# Reshaping a minibinder against a phosphate-binding protein

The surface this binder covers combines a helix bearing serines and hydrophobic side chains, a proline-rich loop just after it, and several charged residues nearby. It belongs to the phosphate ABC transporter substrate-binding protein of Undibacterium luofuense.

Target sequence: MRRLLISALIFICSLTAHTARADVAVIVAPANASPVLTQTQAAQIFMRKIATFPNGTEATPVDQPEEQGVRAQFYQYVVGKTNSQMSAYWSKMIFTGQGRPPVEIGDNERIKKFVITHPNAIGYIDRKAVDHSVRVLLILP

Starting binder, 86 residues: SEEFELFERLVEVRREVLRNGKVSREKARKMIEYAAKKYKNFKRYIEYMRELDPDPYTIAKQVLKYLIRAYAVYFGLEEILKEFEQ

Predicted structure:
């Protein structure tokens, strides 16, 4: 009796290894009356392409420093750029007189304190750091 | 050149910040004064930063970051920037 040899089993390893990404919240002071933002509007504000919230009031973007992982996540979400690419963009803008990078204020807690005391400021923090002291305009991704 | 020697000093100062988390208040003041005197566009950016955050240490760190990058690009030495990436 002949045994049928079954052809080699093709292992389709659909290993969907999603590295868990922390959500990012874009925040303002509670008294800031801006409508919620789209991802594109947040990008335009932080890239200094637009100087105002959608309601026409001045927007002052502030950053976390590069050692904070939320910074890299934020810019990856809104513009698809690394910290190095953002640093290159801003260095060029300063030396050509065309822009002012967002000021690096500090970590989640320092950003919250800054926006509470600066009505026109807009920052970003890890979503898990959000509390009642701030108003959320956008959650990323 | 004088600019290249300055670039090397700025890199060494930034390495100190990475190792120690800060730079002396006198070094911070000198860096801010130098950038403001040498480069009008940095003077404008320093003035803007002072409006939002008067801490000279924070201002010095941002001056170091952007000035070092500009010189690294100018000298074709962008590879050095990798040691400052987090």
């Amino acid at each position: 009796m002949r045994r049928l040899l079954i052809s080699a089993l093709i292992f389709i390893c659909s290993l969907t290894a999603h590295t868990a990404r922390a959500d990012v919240a874009v925040i303002v002071a509670p008294a800031n009356a801006s409508p919620v933002l789209t991802q594109t509007q947040a990008a335009q504000i932080f890239m200094r392409k637009i100087a105002t919230f959608p309601n026409g009031t001045e927007a002052t973007p502030v950053d976390q420093p590069e050692e904070q992982g939320v910074r890299a996540q934020f810019y990856q979400y809104v513009v698809g750029k690394t910290n190095s690419q953002m640093s290159a963009y801003w260095s060029k803008m300063i030396f050509t007189g065309q822009g002012r990078p967002p000021v690096e204020i500090g970590d989640n807690e320092r950003i919250k304190k800054f926006v509470i005391t600066h009505p026109n400021a807009i920052g970003y923090i890890d979503r898990k750091a959000v509390d009642h002291s701030v108003r959320v305009l956008l959650i990323l991704p | 050149s004088e600019e290249f020697e300055l670039f090397e000093r700025l890199v060494e100062v930034r390495r100190e910040v990475l190792r120690n988390g800060k730079v002396s208040r006198e070094k911070a003041r000198k860096m801010i004064e130098y950038a403001a005197k040498k480069y009008k566009n940095f003077k404008r950016y320093i003035e803007y930063m002072r409006e939002l955050d008067p801490d000279p240490y924070t201002i010095a760190k941002q001056v170091l970051k952007y000035l070092i990058r500009a010189y690294a690009v100018y000298f074709g030495l962008e590879e050095i920037l990798k040691e400052f990436e987090q």

All structures and effects described here come from computation, with no experiment behind them. The binder meets the target mainly through its helices 3 and 4. Each mutant is built on, and compared with, the current lead, initially the starting binder. Residues belong to the binder unless marked as the target's.

## R14A, Y48F, Y66A

Under R14A, Y48F and Y66A, predicted affinity goes down sharply, and the binder cannot be placed reliably. Arg14 only grazes the target, but Tyr48 hydrogen-bonds to target Arg48, and Tyr66 lies against target Trp90, Ser91, Ile94 and Pro101. Losing a hydroxyl at one site and a whole ring at the other probably removes too much.

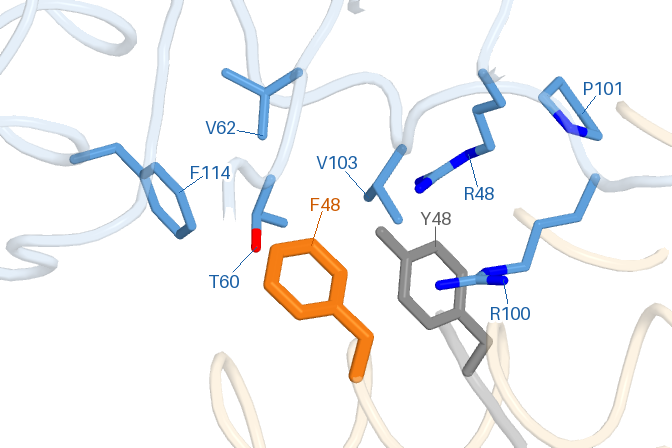
Y48F beside target Arg48, Arg100 and Val103, with the old side chain gray, the new one orange and the target's residues blue. These views use one predicted model apiece and draw its polar contacts as dashes; the discussion ignores those that don't recur across predictions.

## N41S, M49K, F84L

As far as predicted binding goes, N41S, M49K and F84L are strongly detrimental, leaving the binding mode uncertain. Asn41 touches target Gly97, Met49 rests on target Val103, and Phe84 has no steady contact. Lysine brings charge to a hydrophobic contact, one plausible cause.

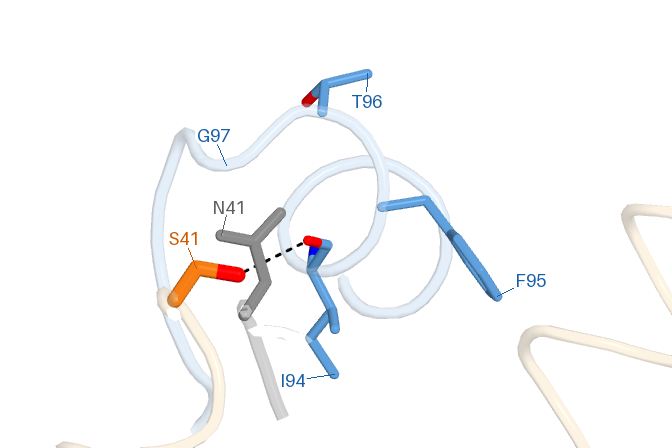
N41S near target Ile94, Phe95 and Gly97.

## D53Q, Q62S, K65R

The mutant carrying D53Q, Q62S and K65R is predicted to bind far worse, with no dependable docking. Asp53 is peripheral, whereas Gln62 hydrogen-bonds to the backbone of target Glu104 and Lys65 forms salt bridges with target Glu66 and Glu104. Arginine keeps the charge, but serine may be too short to replace glutamine.

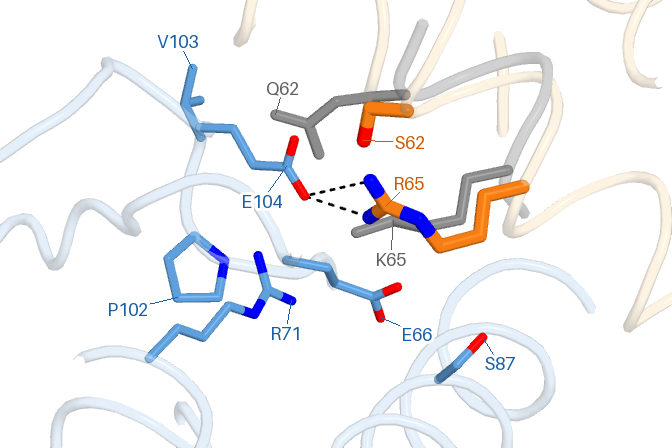
K65R and Q62S with target Glu66, Arg71, Val103 and Glu104.

## F42I, T58V

F42I with T58V amounts to a predicted improvement. In helix 3, Phe42 touches target Ile94 and Phe95, while the smaller Ile42 keeps only the latter. Its neighbor Asn41 now reaches target Ile94 and hydrogen-bonds to its backbone, perhaps because there is more room. Val58 brushes target Val103 as well as Glu104, and Pro54 settles against that valine. Neither mutation can be credited alone, and both pass into the current lead.

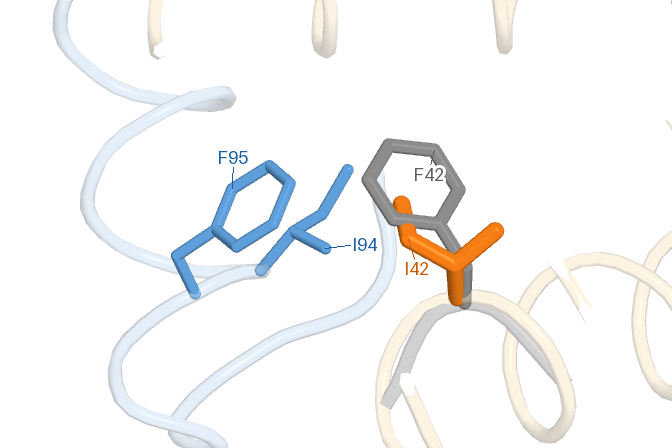
F42I next to target Ile94 and Phe95.

## N41S, M49A, L67K

The computed effect of N41S, M49A and L67K on binding is a large reduction, and no clear complex emerges. Serine may not reach Asn41's new backbone partner. Alanine shortens the side chain covering target Val103, and lysine replaces a leucine suited to the ring of target Phe95.

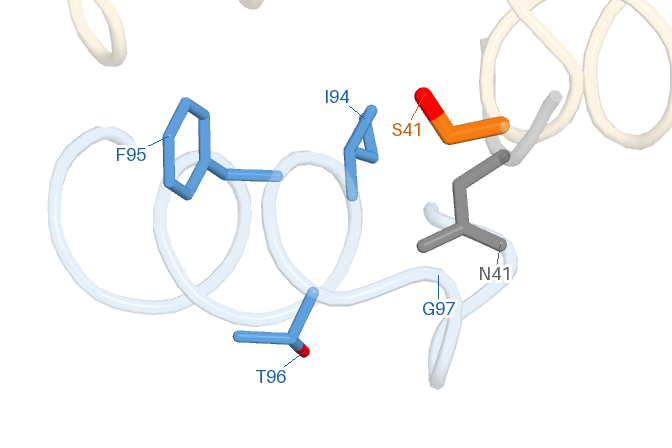
N41S alongside target Ile94, Phe95, Thr96 and Gly97.

## Y48F, L52G, R69Y

Under Y48F, L52G and R69Y, modelled affinity falls steeply. Phe48 still lies against target Arg100 and Val103 but cannot hydrogen-bond to target Arg48. Gly52 gives up leucine's contacts with target Thr60, Val103 and Phe114. Tyr69 keeps a hydrogen bond to target Ser84 but loses arginine's bonds to that residue's backbone and to target Ser87. Asn41 and Met49 also lose contacts, so the damage looks widespread.

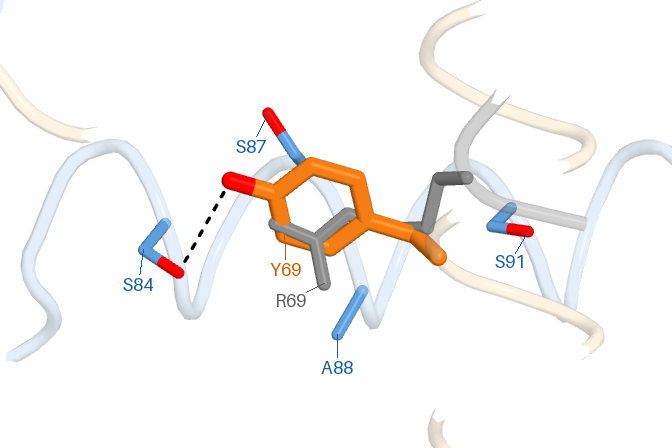
R69Y facing target Ser84, Ser87, Ala88 and Ser91.

## P54G, K65R

For binding, P54G with K65R is predicted to be highly detrimental, and the binder's position becomes unresolved. Glycine removes Pro54's contact with target Val103 and may loosen the loop between helices 3 and 4. Arginine could also disturb Lys65's salt bridges.

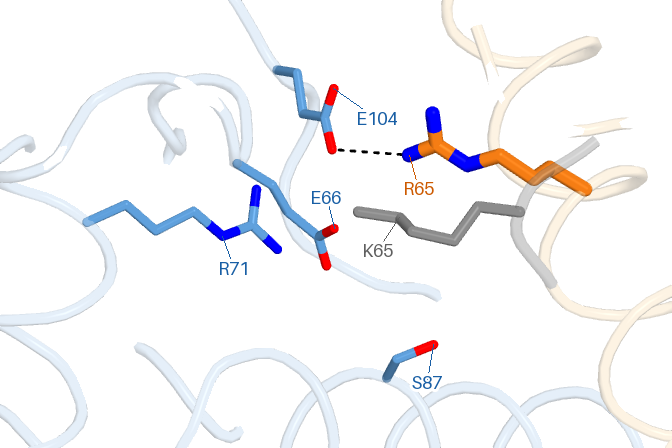
K65R among target Glu66, Arg71 and Glu104.

## I42F, V58T, K65R

With I42F, V58T and K65R, the binder is predicted to do worse than the current lead. The first two restore the starting residues: Phe42 regains target Ile94, Thr58 no longer brushes target Val103, and Gln62 loses a hydrogen bond to the backbone of target Pro102. Arg65 keeps both salt bridges, so K65R alone probably does not explain the earlier collapses.

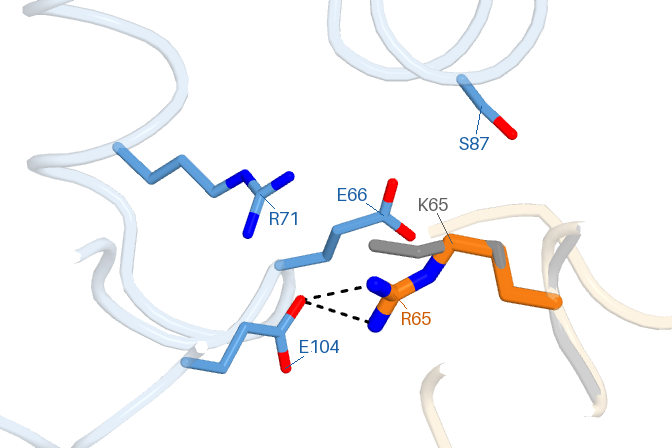
K65R with target Glu66, Arg71, Ser87 and Glu104.

## Y48L, Q62N, R69H

Y48L, Q62N and R69H add up to a major predicted setback, with no trustworthy placement. All three alter hydrogen-bonding residues. Leucine has no hydroxyl for target Arg48, asparagine has less reach toward the target loop's backbone, and histidine is unlikely to span target Ser84 and Ser87.

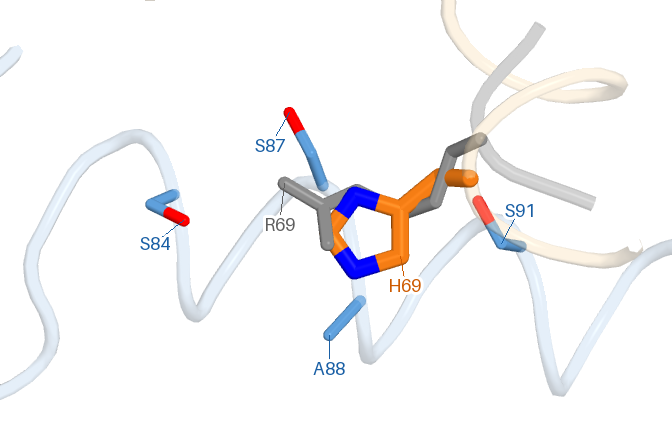
R69H opposite target Ser84, Ser87, Ala88 and Ser91.

## E3D, I42F, V58T

The predicted effect of E3D, I42F and V58T is a reduction in binding. Position 3 has no steady target contact either way. Phe42 again touches target Ile94, yet Leu52 loses target Thr60, Pro54 loses target Val103, and Gln62 loses its bond to target Pro102. This repeated decline supports keeping Ile42 and Val58 as a pair.

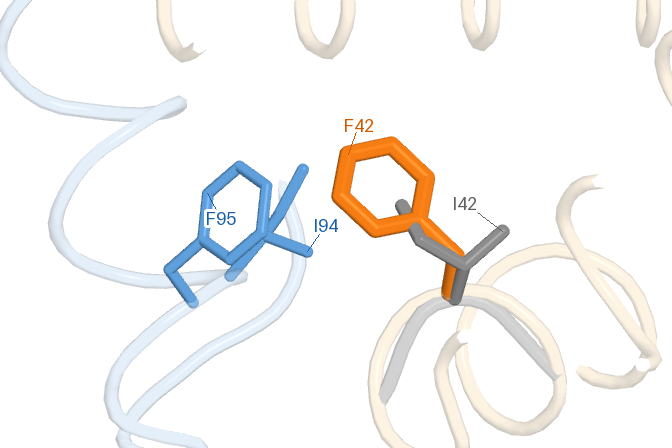
I42F beside target Ile94 and Phe95.

## Y48F, R69M

Under Y48F and R69M, expected affinity drops greatly and the docking becomes unreliable. Both replacements keep much of the original bulk but give up the groups that hydrogen-bond to target Arg48, Ser84 and Ser87. Bulk alone seems insufficient at one or both positions.

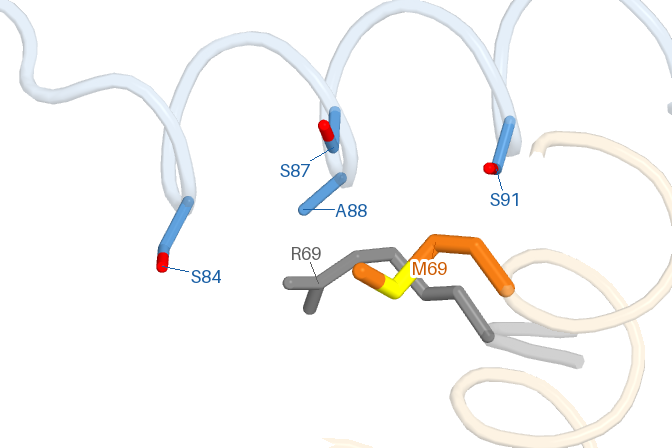
R69M near target Ser84, Ser87, Ala88 and Ser91.

## I42N, Y48K, L67I

In binding terms, I42N, Y48K and L67I are computed to be very damaging, and the complex is poorly defined. Ile42 and Leu67 both touch target Phe95; one turns polar and the other changes shape. Lys48 would face target Arg48 and Arg100, where repulsion is likely.

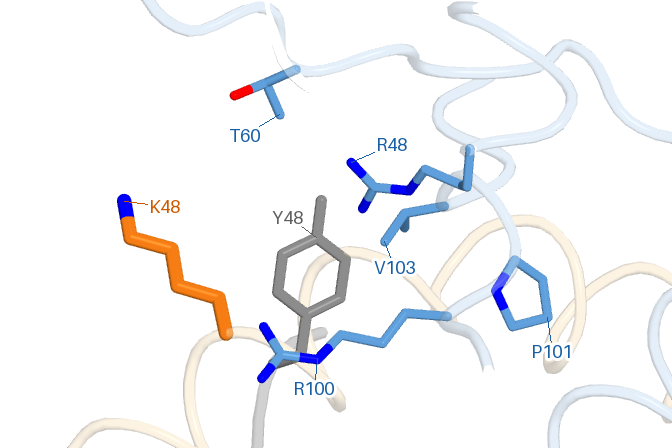
Y48K, laid onto the earlier design's pose, with target Arg48, Arg100 and Val103.

## I42V, Q62L, K65L

Against the current lead, I42V, Q62L and K65L give far worse predicted binding, without a settled orientation. Valine trims the contact available to target Phe95. The leucines can reproduce neither Gln62's hydrogen bonds to the target backbone nor Lys65's salt bridges.

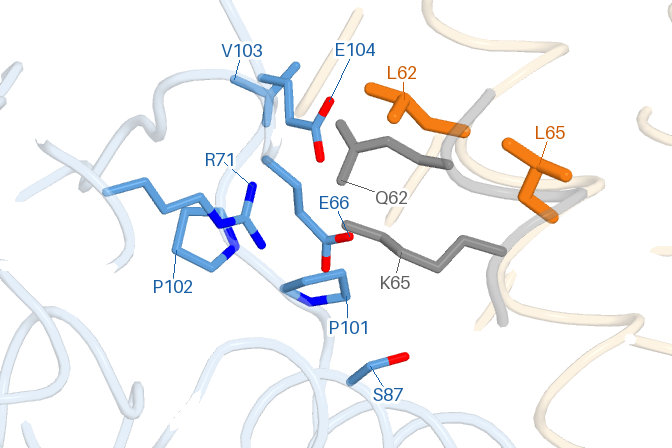
Q62L and K65L with target Glu66, Pro102, Val103 and Glu104.

## D53T, A60F, A70I

Taken together, D53T, A60F and A70I are a predicted improvement. In helix 4, Ala70 touches only target Phe95, while the larger Ile70 also reaches target Ser91. Thr53 newly skims target Val103 and Ile105, and position 60 stays off the interface. Meanwhile, Tyr39 and Ile42 lose target Phe95, and Pro54 loses target Val103. Better filling at position 70 may outweigh those losses, but no mutant isolates it. All three join the current lead.

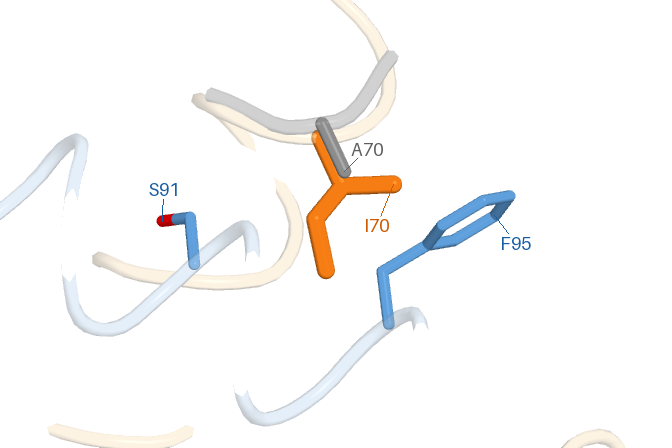
A70I next to target Ser91 and Phe95.

## Y48S, V58F, E85K

The modelled effect of Y48S, V58F and E85K is a severe reduction in binding, leaving the arrangement in doubt. Serine has a hydroxyl but lacks tyrosine's reach and ring. Phenylalanine may crowd a site where Val58 only skirts the target loop, and lysine reverses the charge of Glu85, which hydrogen-bonds to target Ser84.

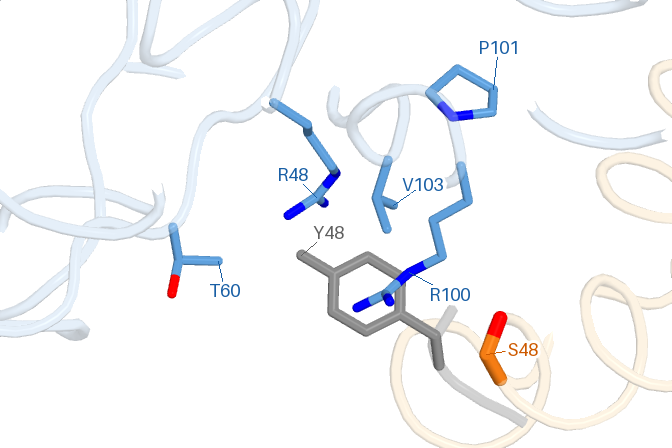
Y48S near target Arg48, Arg100 and Val103.

## V58N, Q62K, E85Q

Under V58N, Q62K and E85Q, predicted affinity goes far down, and no convincing complex forms. Asn58 puts a polar group near target Val103 and Ile105, and Gln85 may alter the bond to target Ser84. Lysine can only donate hydrogen bonds, so it may be unable to copy Gln62's pairing with the target backbone.

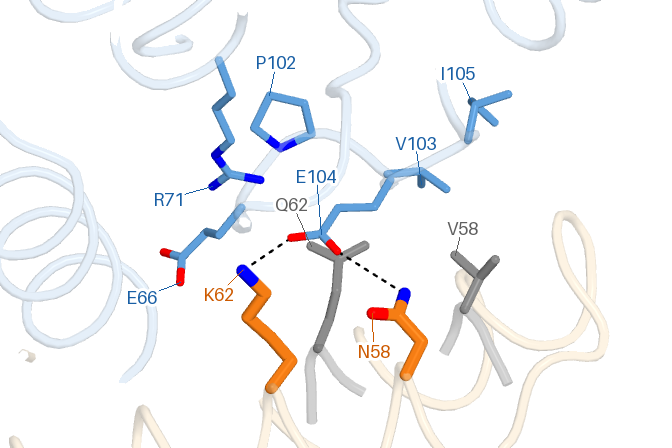
Q62K and V58N alongside target Pro102, Val103, Glu104 and Ile105.

## E3D, K38V, L77E

As far as predicted binding goes, E3D, K38V and L77E are beneficial. None of these positions, in helices 1, 2 and 5, steadily contacts the target before or after. Elsewhere, Tyr66 regains a backbone hydrogen bond to target Ser91, and Ile70 reaches target Ile94. The effect seems indirect, and the contacts do not reveal its cause. All three are carried forward.

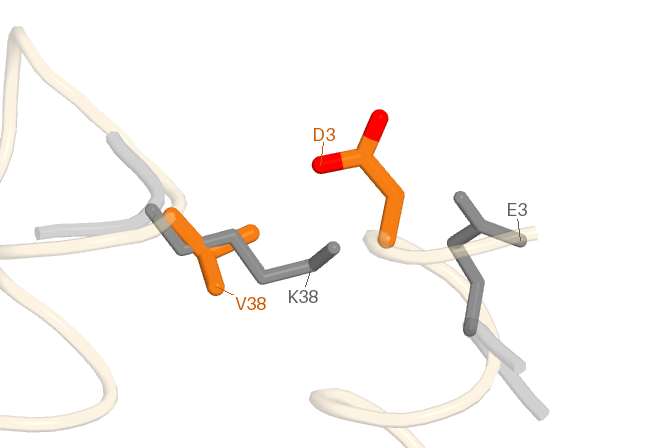
E3D and K38V, with no target residue close enough to be drawn.

## Y48Q, Q62T, R69L

Relative to the current lead, Y48Q, Q62T and R69L are predicted to bind much worse, with no credible docking. Glutamine lacks the ring that lies against target Arg100 and Val103, threonine probably falls short of the target backbone, and leucine cannot hydrogen-bond to the target's serines.

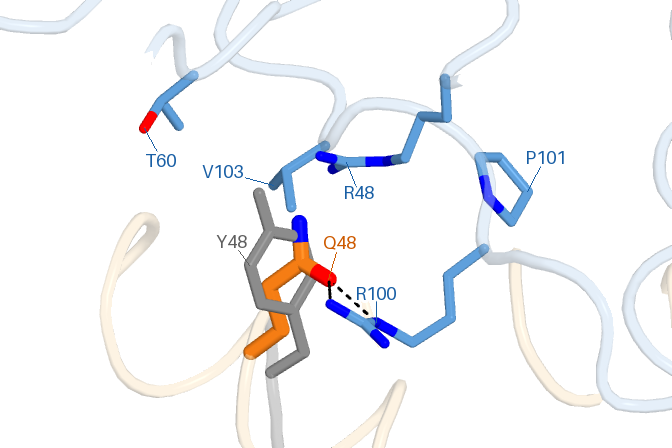
Y48Q with target Arg48, Arg100 and Val103.

## The resulting design

The best design overall carries E3D, K38V, F42I, D53T, T58V, A60F, A70I and L77E. It is predicted to bind far better than the starting binder, through a confidently modelled interface.

Its sequence: SEDFELFERLVEVRREVLRNGKVSREKARKMIEYAAKVYKNIKRYIEYMRELTPDPYVIFKQVLKYLIRIYAVYFGEEEILKEFEQ

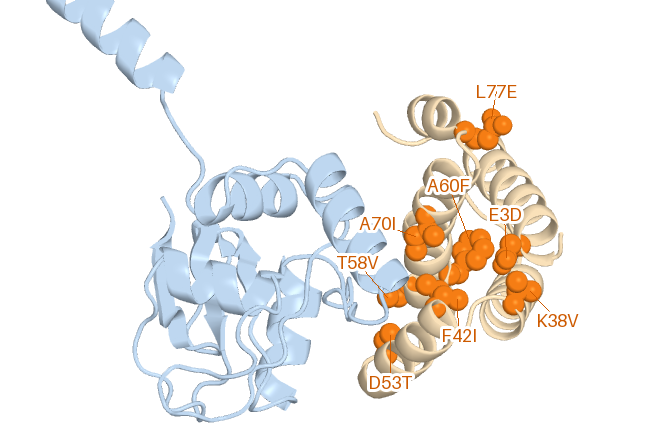
The whole final complex, with the target pale blue, the binder pale orange and side chains that differ from the start as orange spheres.

## What this target wants

The predictions favor hydrophobic cover for two patches. Ile42, Tyr45, Tyr66 and Ile70 surround target Ile94, while Tyr48, Met49 and Leu52 cover target Val103. Isoleucines at 42 and 70 and valine at 58 feature in the gains, though always alongside other mutations.

They also favor polar side chains with the right reach: Tyr48 for target Arg48, Gln62 for the backbone of target Pro102 and Glu104, a positive residue at 65 for target Glu66 and Glu104, and Arg69 for target Ser84 and Ser87. Asn41 and Tyr45 add hydrogen bonds to the target backbone, Lys61 pairs with target Glu67, and Glu85 bonds to target Ser84.

The predictions argue against replacing Tyr48, Gln62 or Arg69, since every mutant that does so fares far worse, although none changes them singly. They likewise discourage shrinking the hydrophobic contacts at 49, 52 and 66, or introducing lysine at 48, 49 or 67.